# Designing a minibinder for the nitrite reductase small subunit

The target is the small subunit of NADH-dependent nitrite reductase, and the binder is a 64-residue miniprotein.

Target sequence: MKARTRWDVVCTVEDLVPDSGIAVWTKDGPVAVFYLPHRLPALFAVSHTDPFSGSNVLARGITGDVGGEPVVASPLYKQHFSLRSGVCLEDDGVQVRTYPVLLDGDRILLELPVSADQMDTQAA

Starting binder: MTLEEFLEKAEKNYPSLAEYFKERKGDMSLEEFAERYFVSNFRNKDDGSGKALTMKELIEKLEQ

The site includes the target's strand residues Thr5 to Trp7, the stretch from Leu40 to Phe44, and a loop and strand running from Thr98 to Asp104. Every structure here is a computed model, and every outcome is a prediction drawn from those models. Each variant is built on, and compared with, the current lead, which at first is the starting binder.

## Variant 1

Q: Is tyrosine in place of the binder's Ser16 predicted to compromise recognition of the target?

A: Yes, recognition is compromised. Ser16, in helix 2, hydrogen-bonds to the target's Thr5 and Glu111. The variant cannot be placed reliably, perhaps because tyrosine is too bulky for this polar spot.

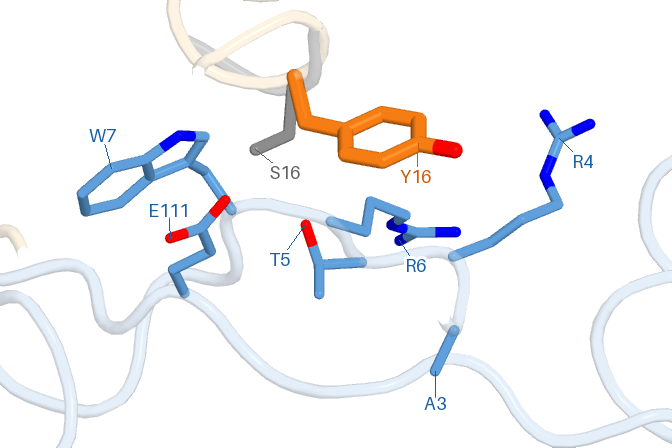
Tyrosine in place of Ser16 near the target's Thr5, Trp7 and Glu111, with the old side chain gray, the new one orange and target residues blue. Throughout, dashed lines are the polar contacts of just the one model drawn; only those that persist from model to model count as bonds in the text.

## Variant 2

Q: Does glutamine in place of the binder's Phe21 give better predicted affinity than the current lead has?

A: No, far poorer. Phe21, also in helix 2, rests against the target's Leu102. With glutamine, no dependable binding arrangement emerges, suggesting that this position needs hydrophobic bulk.

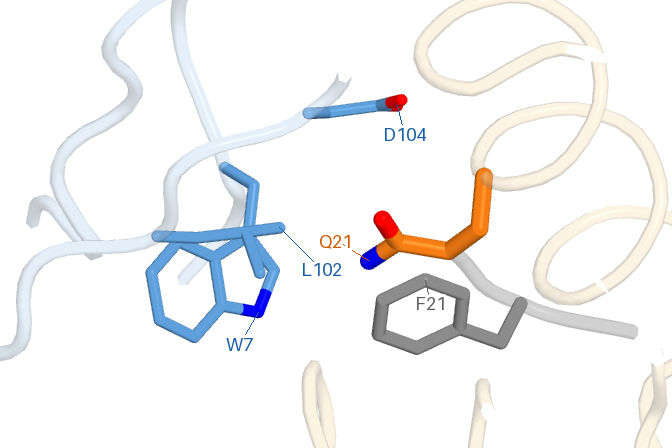
Glutamine in place of Phe21, overlaid on the earlier pose, near the target's Trp7, Leu102 and Asp104.

## Variant 3

Q: Is predicted binding preserved, improved or reduced with isoleucine in place of the binder's Asn41?

A: Reduced. From strand 1, Asn41 hydrogen-bonds to the target backbone at Ala45 and Tyr99. Isoleucine's side chain cannot do this, which may be why the binder's placement becomes uncertain.

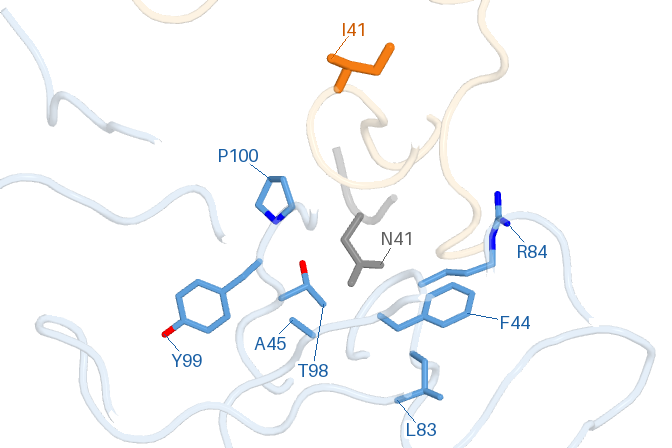
Isoleucine in place of Asn41, overlaid on the earlier pose, near the target's Phe44, Ala45 and Tyr99.

## Variant 4

Q: Should I expect glutamine in place of the binder's Arg43 to leave binding intact, or change it?

A: Expect it to stay intact. In this pose, Arg43 of strand 1 only grazes the target's Thr98, so little seems lost when glutamine makes no lasting contact. The current lead stays.

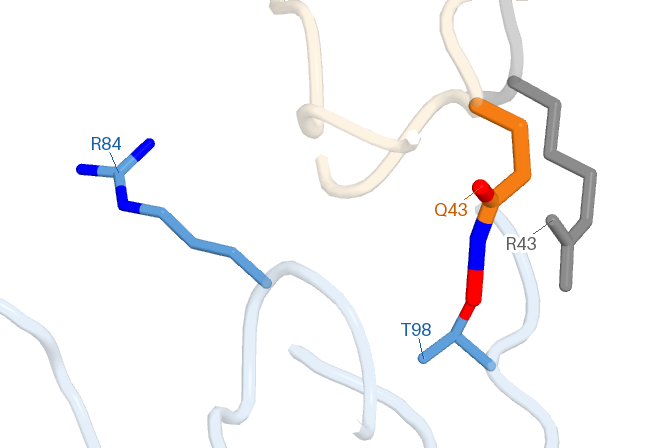
Glutamine in place of Arg43, near the target's Arg84 and Thr98.

## Variant 5

Q: How is glutamine in place of the binder's Asn41 predicted to fare against the current lead?

A: It fares better and becomes the current lead. Gln41 keeps the hydrogen bond to the target's Tyr99 backbone, gives up Ala45, lies against Pro41 and pairs backbones with Val101.

The binder also shifts. Its Tyr37 gains a hydrogen bond to the target's Asp104, its Val39 trades Leu102 for Ala42, and its Phe38 loses a backbone bond to Leu103. The benefit may lie in this whole rearrangement.

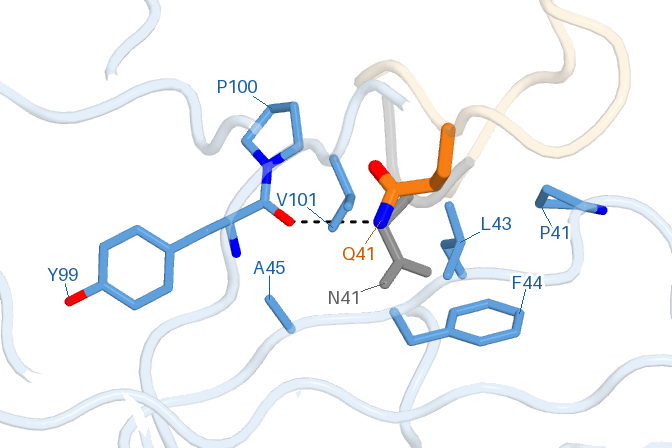
Glutamine in place of Asn41, with the old binder overlaid on the new pose, near the target's Pro41, Tyr99 and Val101.

## Variant 6

Q: Is isoleucine in place of the binder's Val39 predicted to compromise recognition?

A: No, recognition is about the same. Both loop residues nestle against the target's Ala42, Leu43 and Leu103, as suits branched hydrophobic side chains. Isoleucine keeps the backbone bond to Ala42 but loses the one to Leu43. Valine stays in the current lead.

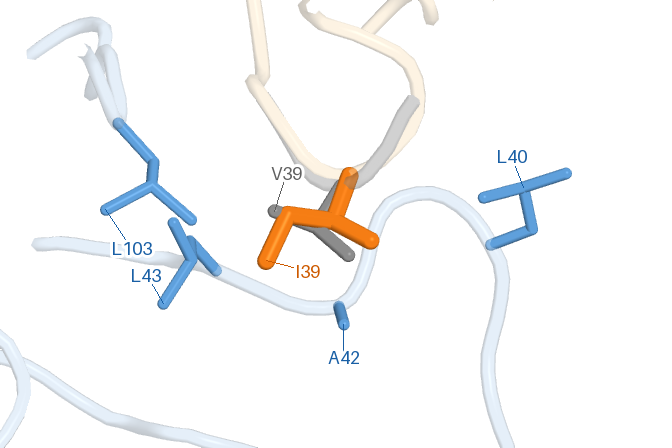
Isoleucine in place of Val39, near the target's Ala42, Leu43 and Leu103.

## Variant 7

Q: Does aspartate in place of the binder's Phe38 give better predicted affinity than the current lead has?

A: Yes, better affinity, and this becomes the current lead. Either loop residue touches the target's Leu40, and the binder's Val39 loses its packing against Leu43. These contacts do not explain the gain.

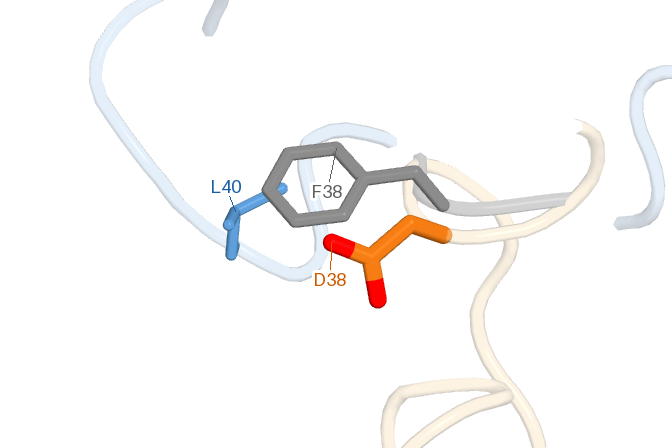
Aspartate in place of Phe38, beside the target's Leu40.

## Variant 8

Q: Is predicted binding preserved, improved or reduced with tryptophan in place of the binder's Tyr37 and arginine in place of its Thr54?

A: Greatly reduced. Tyr37, in helix 3, covers the target's Leu102 to Asp104 and hydrogen-bonds to Asp104. Tryptophan keeps Leu102 and bonds to the Leu103 backbone, but lets go of Asp104. Arg54, in a loop, touches the target's Leu40 and Pro41 as threonine does. The binder's Leu17 and Val39 also lose contacts. Neither replacement can be blamed alone.

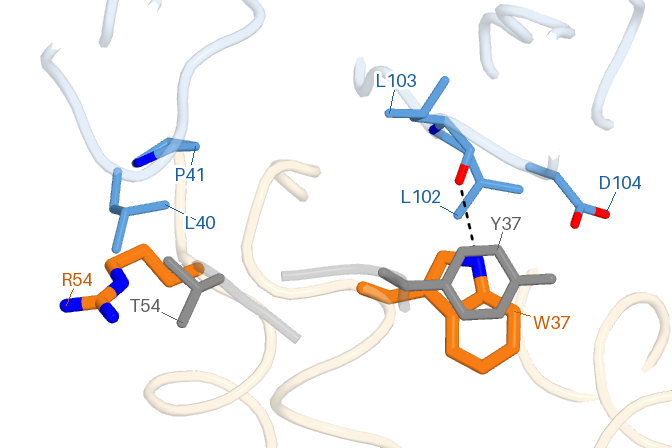
Tryptophan in place of Tyr37 and arginine in place of Thr54, near the target's Leu40, Pro41 and Leu102 to Asp104.

## Variant 9

Q: Should I expect isoleucine in place of the binder's Thr54 to leave binding intact, or change it?

A: Expect a change for the worse. Isoleucine still meets the target's Leu40 and Pro41, but the backbone bond between binder Val39 and target Leu43 disappears. It also disappears in variant 8, hinting that larger side chains here disturb the neighboring loop.

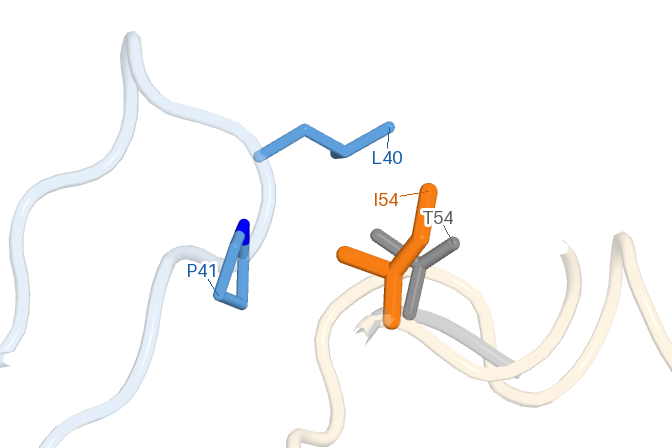
Isoleucine in place of Thr54, beside the target's Leu40 and Pro41.

## Variant 10

Q: How is the binder predicted to fare with glutamine in place of Tyr20 and glutamate in place of Gln41?

A: Far worse, with no trustworthy pose. In the current lead, Tyr20 of helix 2 spans the target's Trp7, Leu102 and Leu109 and hydrogen-bonds to Asp104. Glutamine lacks that broad ring, while glutamate, unlike Gln41, cannot donate a side-chain hydrogen bond to the target backbone. Either change could be responsible.

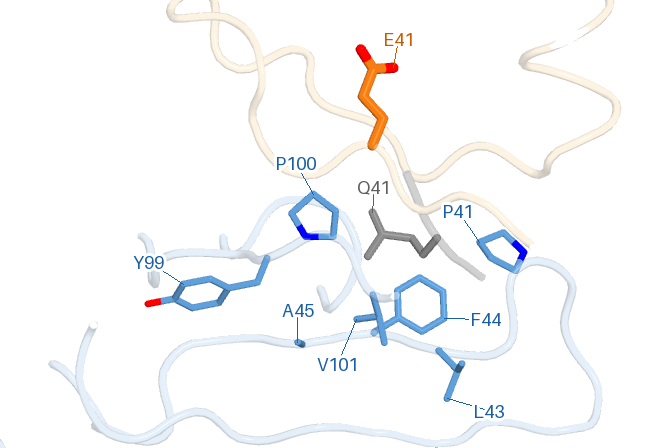
Glutamate in place of Gln41, overlaid on the earlier pose, near the target's Pro41, Tyr99 and Val101.

## Variant 11

Q: Is proline in place of the binder's Gln41 predicted to compromise recognition?

A: Yes, severely. Proline touches the target's Pro41 and Phe44, but the hydrogen bonds from this position to Tyr99 and Val101 vanish, plausibly because proline has neither a polar side chain nor a backbone NH. The binder's Ser40 picks up Val101, while its Arg43 loses the contacts it now has with Thr98 and Pro100.

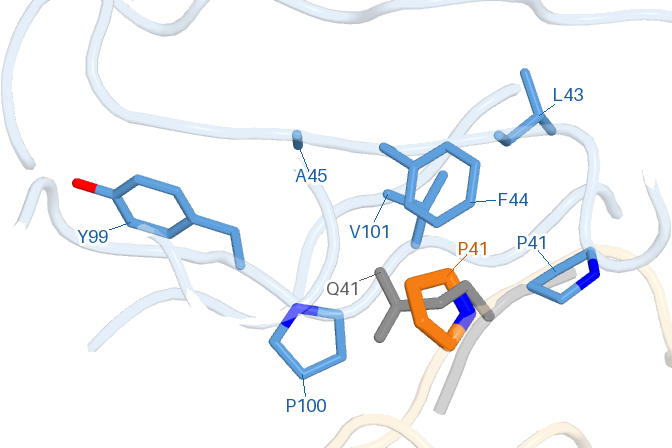
Proline in place of Gln41, near the target's Pro41, Phe44, Tyr99 and Val101.

## Variant 12

Q: Does the binder gain predicted affinity with alanine in place of Phe21 and asparagine in place of Lys45?

A: No, affinity is poorer. Ala21 no longer reaches the target's Leu102, and loop residue Asn45 gives up lysine's salt bridge to Glu111. The binder's Leu17 leaves Trp7, although its Arg36 gains a salt bridge to Asp104. The result agrees with variant 2, but the two replacements' effects cannot be separated.

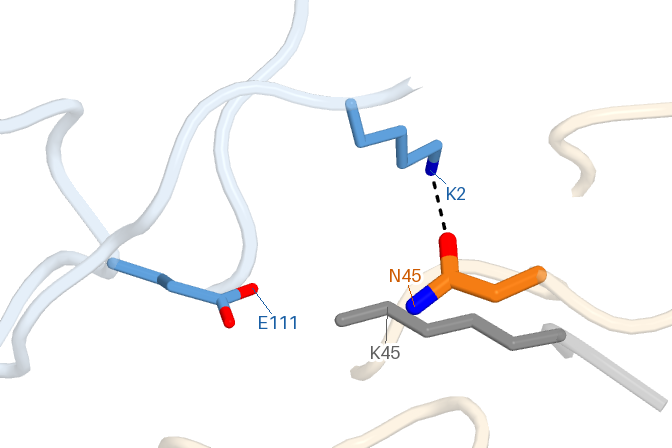
Asparagine in place of Lys45, near the target's Lys2 and Glu111.

## Variant 13

Q: Is predicted binding preserved, improved or reduced with alanine in place of the binder's Arg43 and glutamate in place of its Lys51?

A: Reduced. Unlike in variant 4, Arg43 in the current lead hydrogen-bonds to the target's Thr98 and lies on Pro100, and alanine loses all this. Lys51, in strand 2, only brushes the target's Arg84, and glutamate finds no stable partner. The binder's Leu17 again leaves Trp7. Losing arginine is a plausible cause, though it is not isolated.

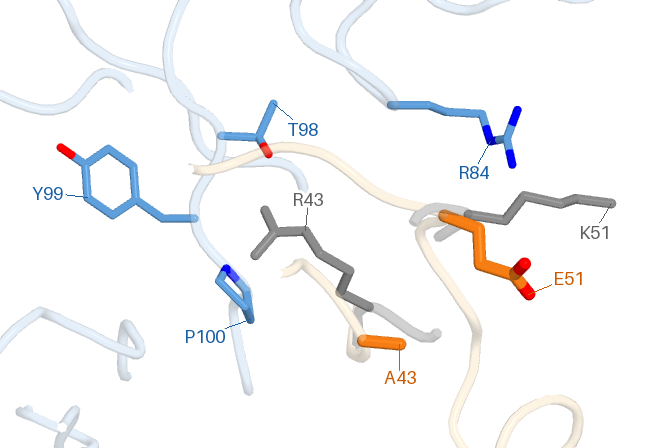
Alanine in place of Arg43 and glutamate in place of Lys51, near the target's Arg84, Thr98 and Pro100.

## Variant 14

Q: Should I expect leucine in place of the binder's Gln41 to leave binding intact, or change it?

A: Expect a large change for the worse. Leucine loses the hydrogen bonds to the target's Tyr99 and Val101 and sits against Trp7 instead, while binder Arg24 approaches the like-charged target Arg107. As with isoleucine and proline, a nonpolar side chain seems ill-suited to the target backbone here.

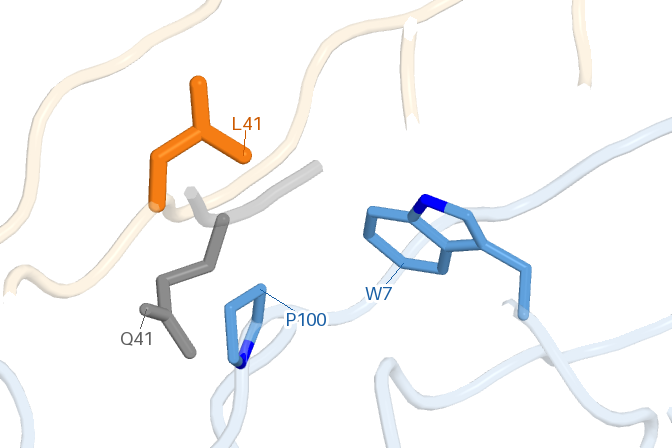
Leucine in place of Gln41, with the old binder overlaid on the new pose, near the target's Trp7 and Pro100.

## Variant 15

Q: How is the binder predicted to fare with isoleucine in place of Val39 and serine in place of Gln41?

A: It fares better, and both replacements enter the current lead. Ile39 keeps valine's contacts and adds packing against the target's Leu43. Ser41 retains the Val101 pairing, and its hydroxyl bonds to the backbone of Leu43 and Val101 rather than Tyr99. The binder's Ala52 also reaches Phe44.

Isoleucine alone makes little difference in variant 6, which hints at serine. However, that comparison has Phe38 in the binder, and serine is never tested alone.

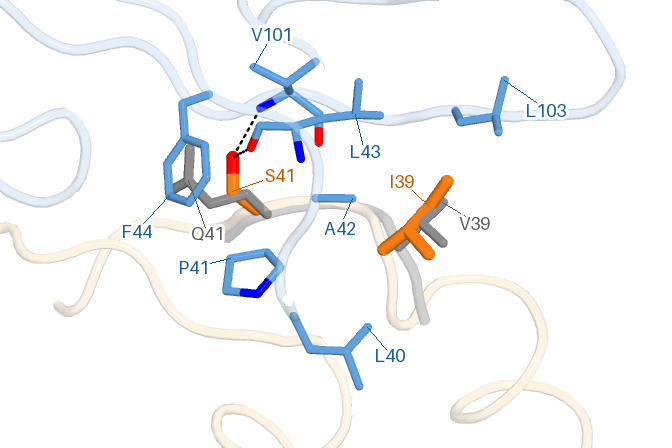
Serine in place of Gln41 and isoleucine in place of Val39, near the target's Pro41, Leu43, Val101 and Leu103.

## Variant 16

Q: Is isoleucine in place of the binder's Gly50 predicted to compromise recognition?

A: Yes, severely. Gly50, in strand 2, skims the target's Arg84 and Thr98, whereas isoleucine presses on Thr98, Tyr99 and Pro100. The binder's Arg36 and Asp38 gain contacts, but its Tyr20 and Tyr37 lose interactions with Asp104, and its Ile39 loses the Ala42 backbone bond. The added bulk may push the binder out of alignment.

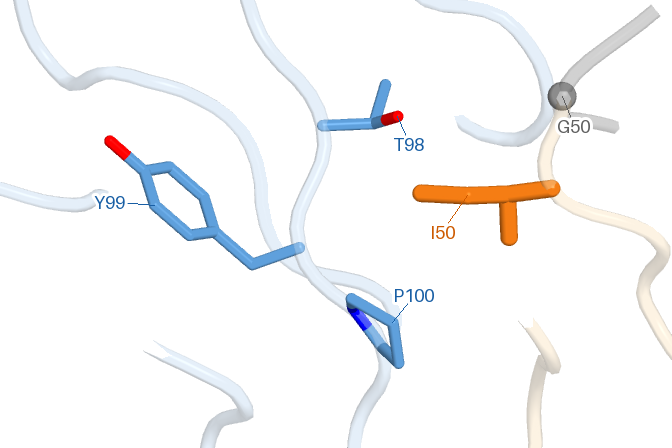
Isoleucine in place of Gly50, near the target's Thr98, Tyr99 and Pro100.

## Variant 17

Q: Does leucine in place of the binder's Asn44 give better predicted affinity than the current lead has?

A: No, far poorer. Neither residue, in strand 1, holds a contact with the target, though neighboring Arg43 loses its bond to the target's Thr98 backbone. Contacts explain little of so large a drop; asparagine may support the binder's own shape.

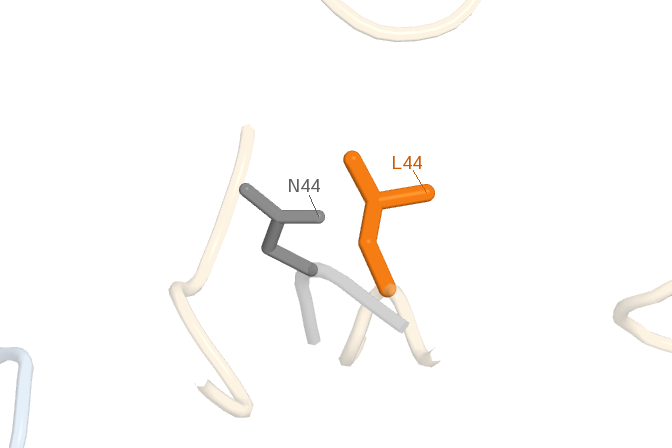
Leucine in place of Asn44, with no target residue close enough to be drawn.

## Variant 18

Q: Is predicted binding preserved, improved or reduced with asparagine in place of the binder's Ile39?

A: Reduced. The backbone bonds to the target's Ala42 and Leu43 survive, but side-chain packing against Leu43 and Leu103 is lost, and the binder's Phe42 leaves Leu102. A polar amide is probably a poor match for these leucines.

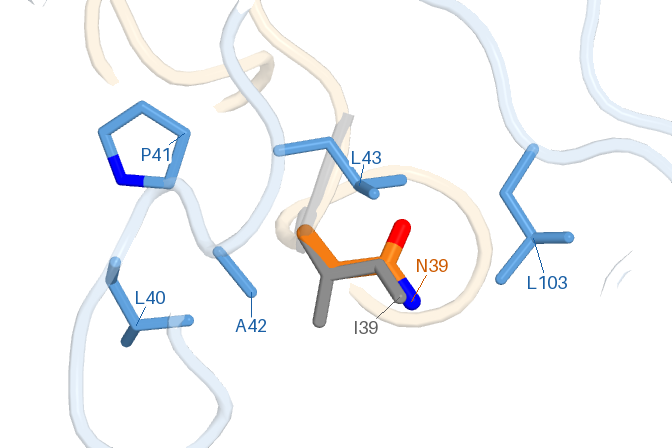
Asparagine in place of Ile39, near the target's Ala42, Leu43 and Leu103.

## Variant 19

Q: Should I expect isoleucine in place of the binder's Gly50, with methionine in place of its Leu53, to leave binding intact or change it?

A: Expect a large change for the worse. Ile50 leans on the target's Thr98, while Met53 in strand 2, like leucine, scarcely reaches Pro41. The binder's Ile39 and Phe42 lose packing against Ala42 and Leu102, respectively. Ile50 alone causes a large drop in variant 16, so it is the likely cause.

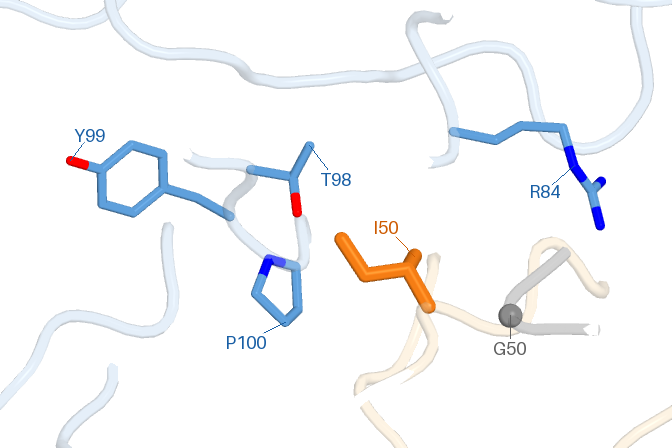
Isoleucine in place of Gly50, with the old binder overlaid on the new pose, near the target's Arg84, Thr98 and Pro100.

## The resulting design

The best design is variant 15, carrying Asp38, Ile39 and Ser41. It is predicted to bind far better than the starting binder, and its interface is modelled with confidence.

Final binder: MTLEEFLEKAEKNYPSLAEYFKERKGDMSLEEFAERYDISSFRNKDDGSGKALTMKELIEKLEQ

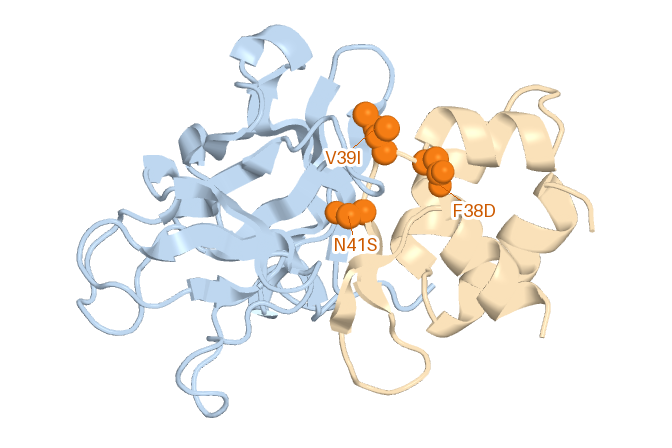
The whole final complex, with the target pale blue, the binder pale orange and side chains that differ from the start as orange spheres.

## What this target wants from a binder

The predictions favor hydrophobic cover over the target's Trp7 and Leu102, supplied by the binder's Leu17, Tyr20, Phe21 and Phe42. Around that patch, the binder's Tyr20 and Tyr37 hydrogen-bond to Asp104, its small Ser16 to Thr5 and Glu111, and its Arg43 to Thr98.

They also favor hydrogen bonds to the target backbone at Ala42, Leu43 and Val101. Binder position 39 suits valine or isoleucine, which can also pack against the nearby leucines. Position 41 suits a neutral polar side chain: glutamine or, alongside Ile39, serine. Aspartate is preferred to phenylalanine at 38, for reasons the contacts leave open.

In the binder, the models argue against nonpolar residues at 41, polar ones at 21 or 39, added bulk at 16, 50 or 54, and leucine at 44, even though that position makes no lasting contact with the target.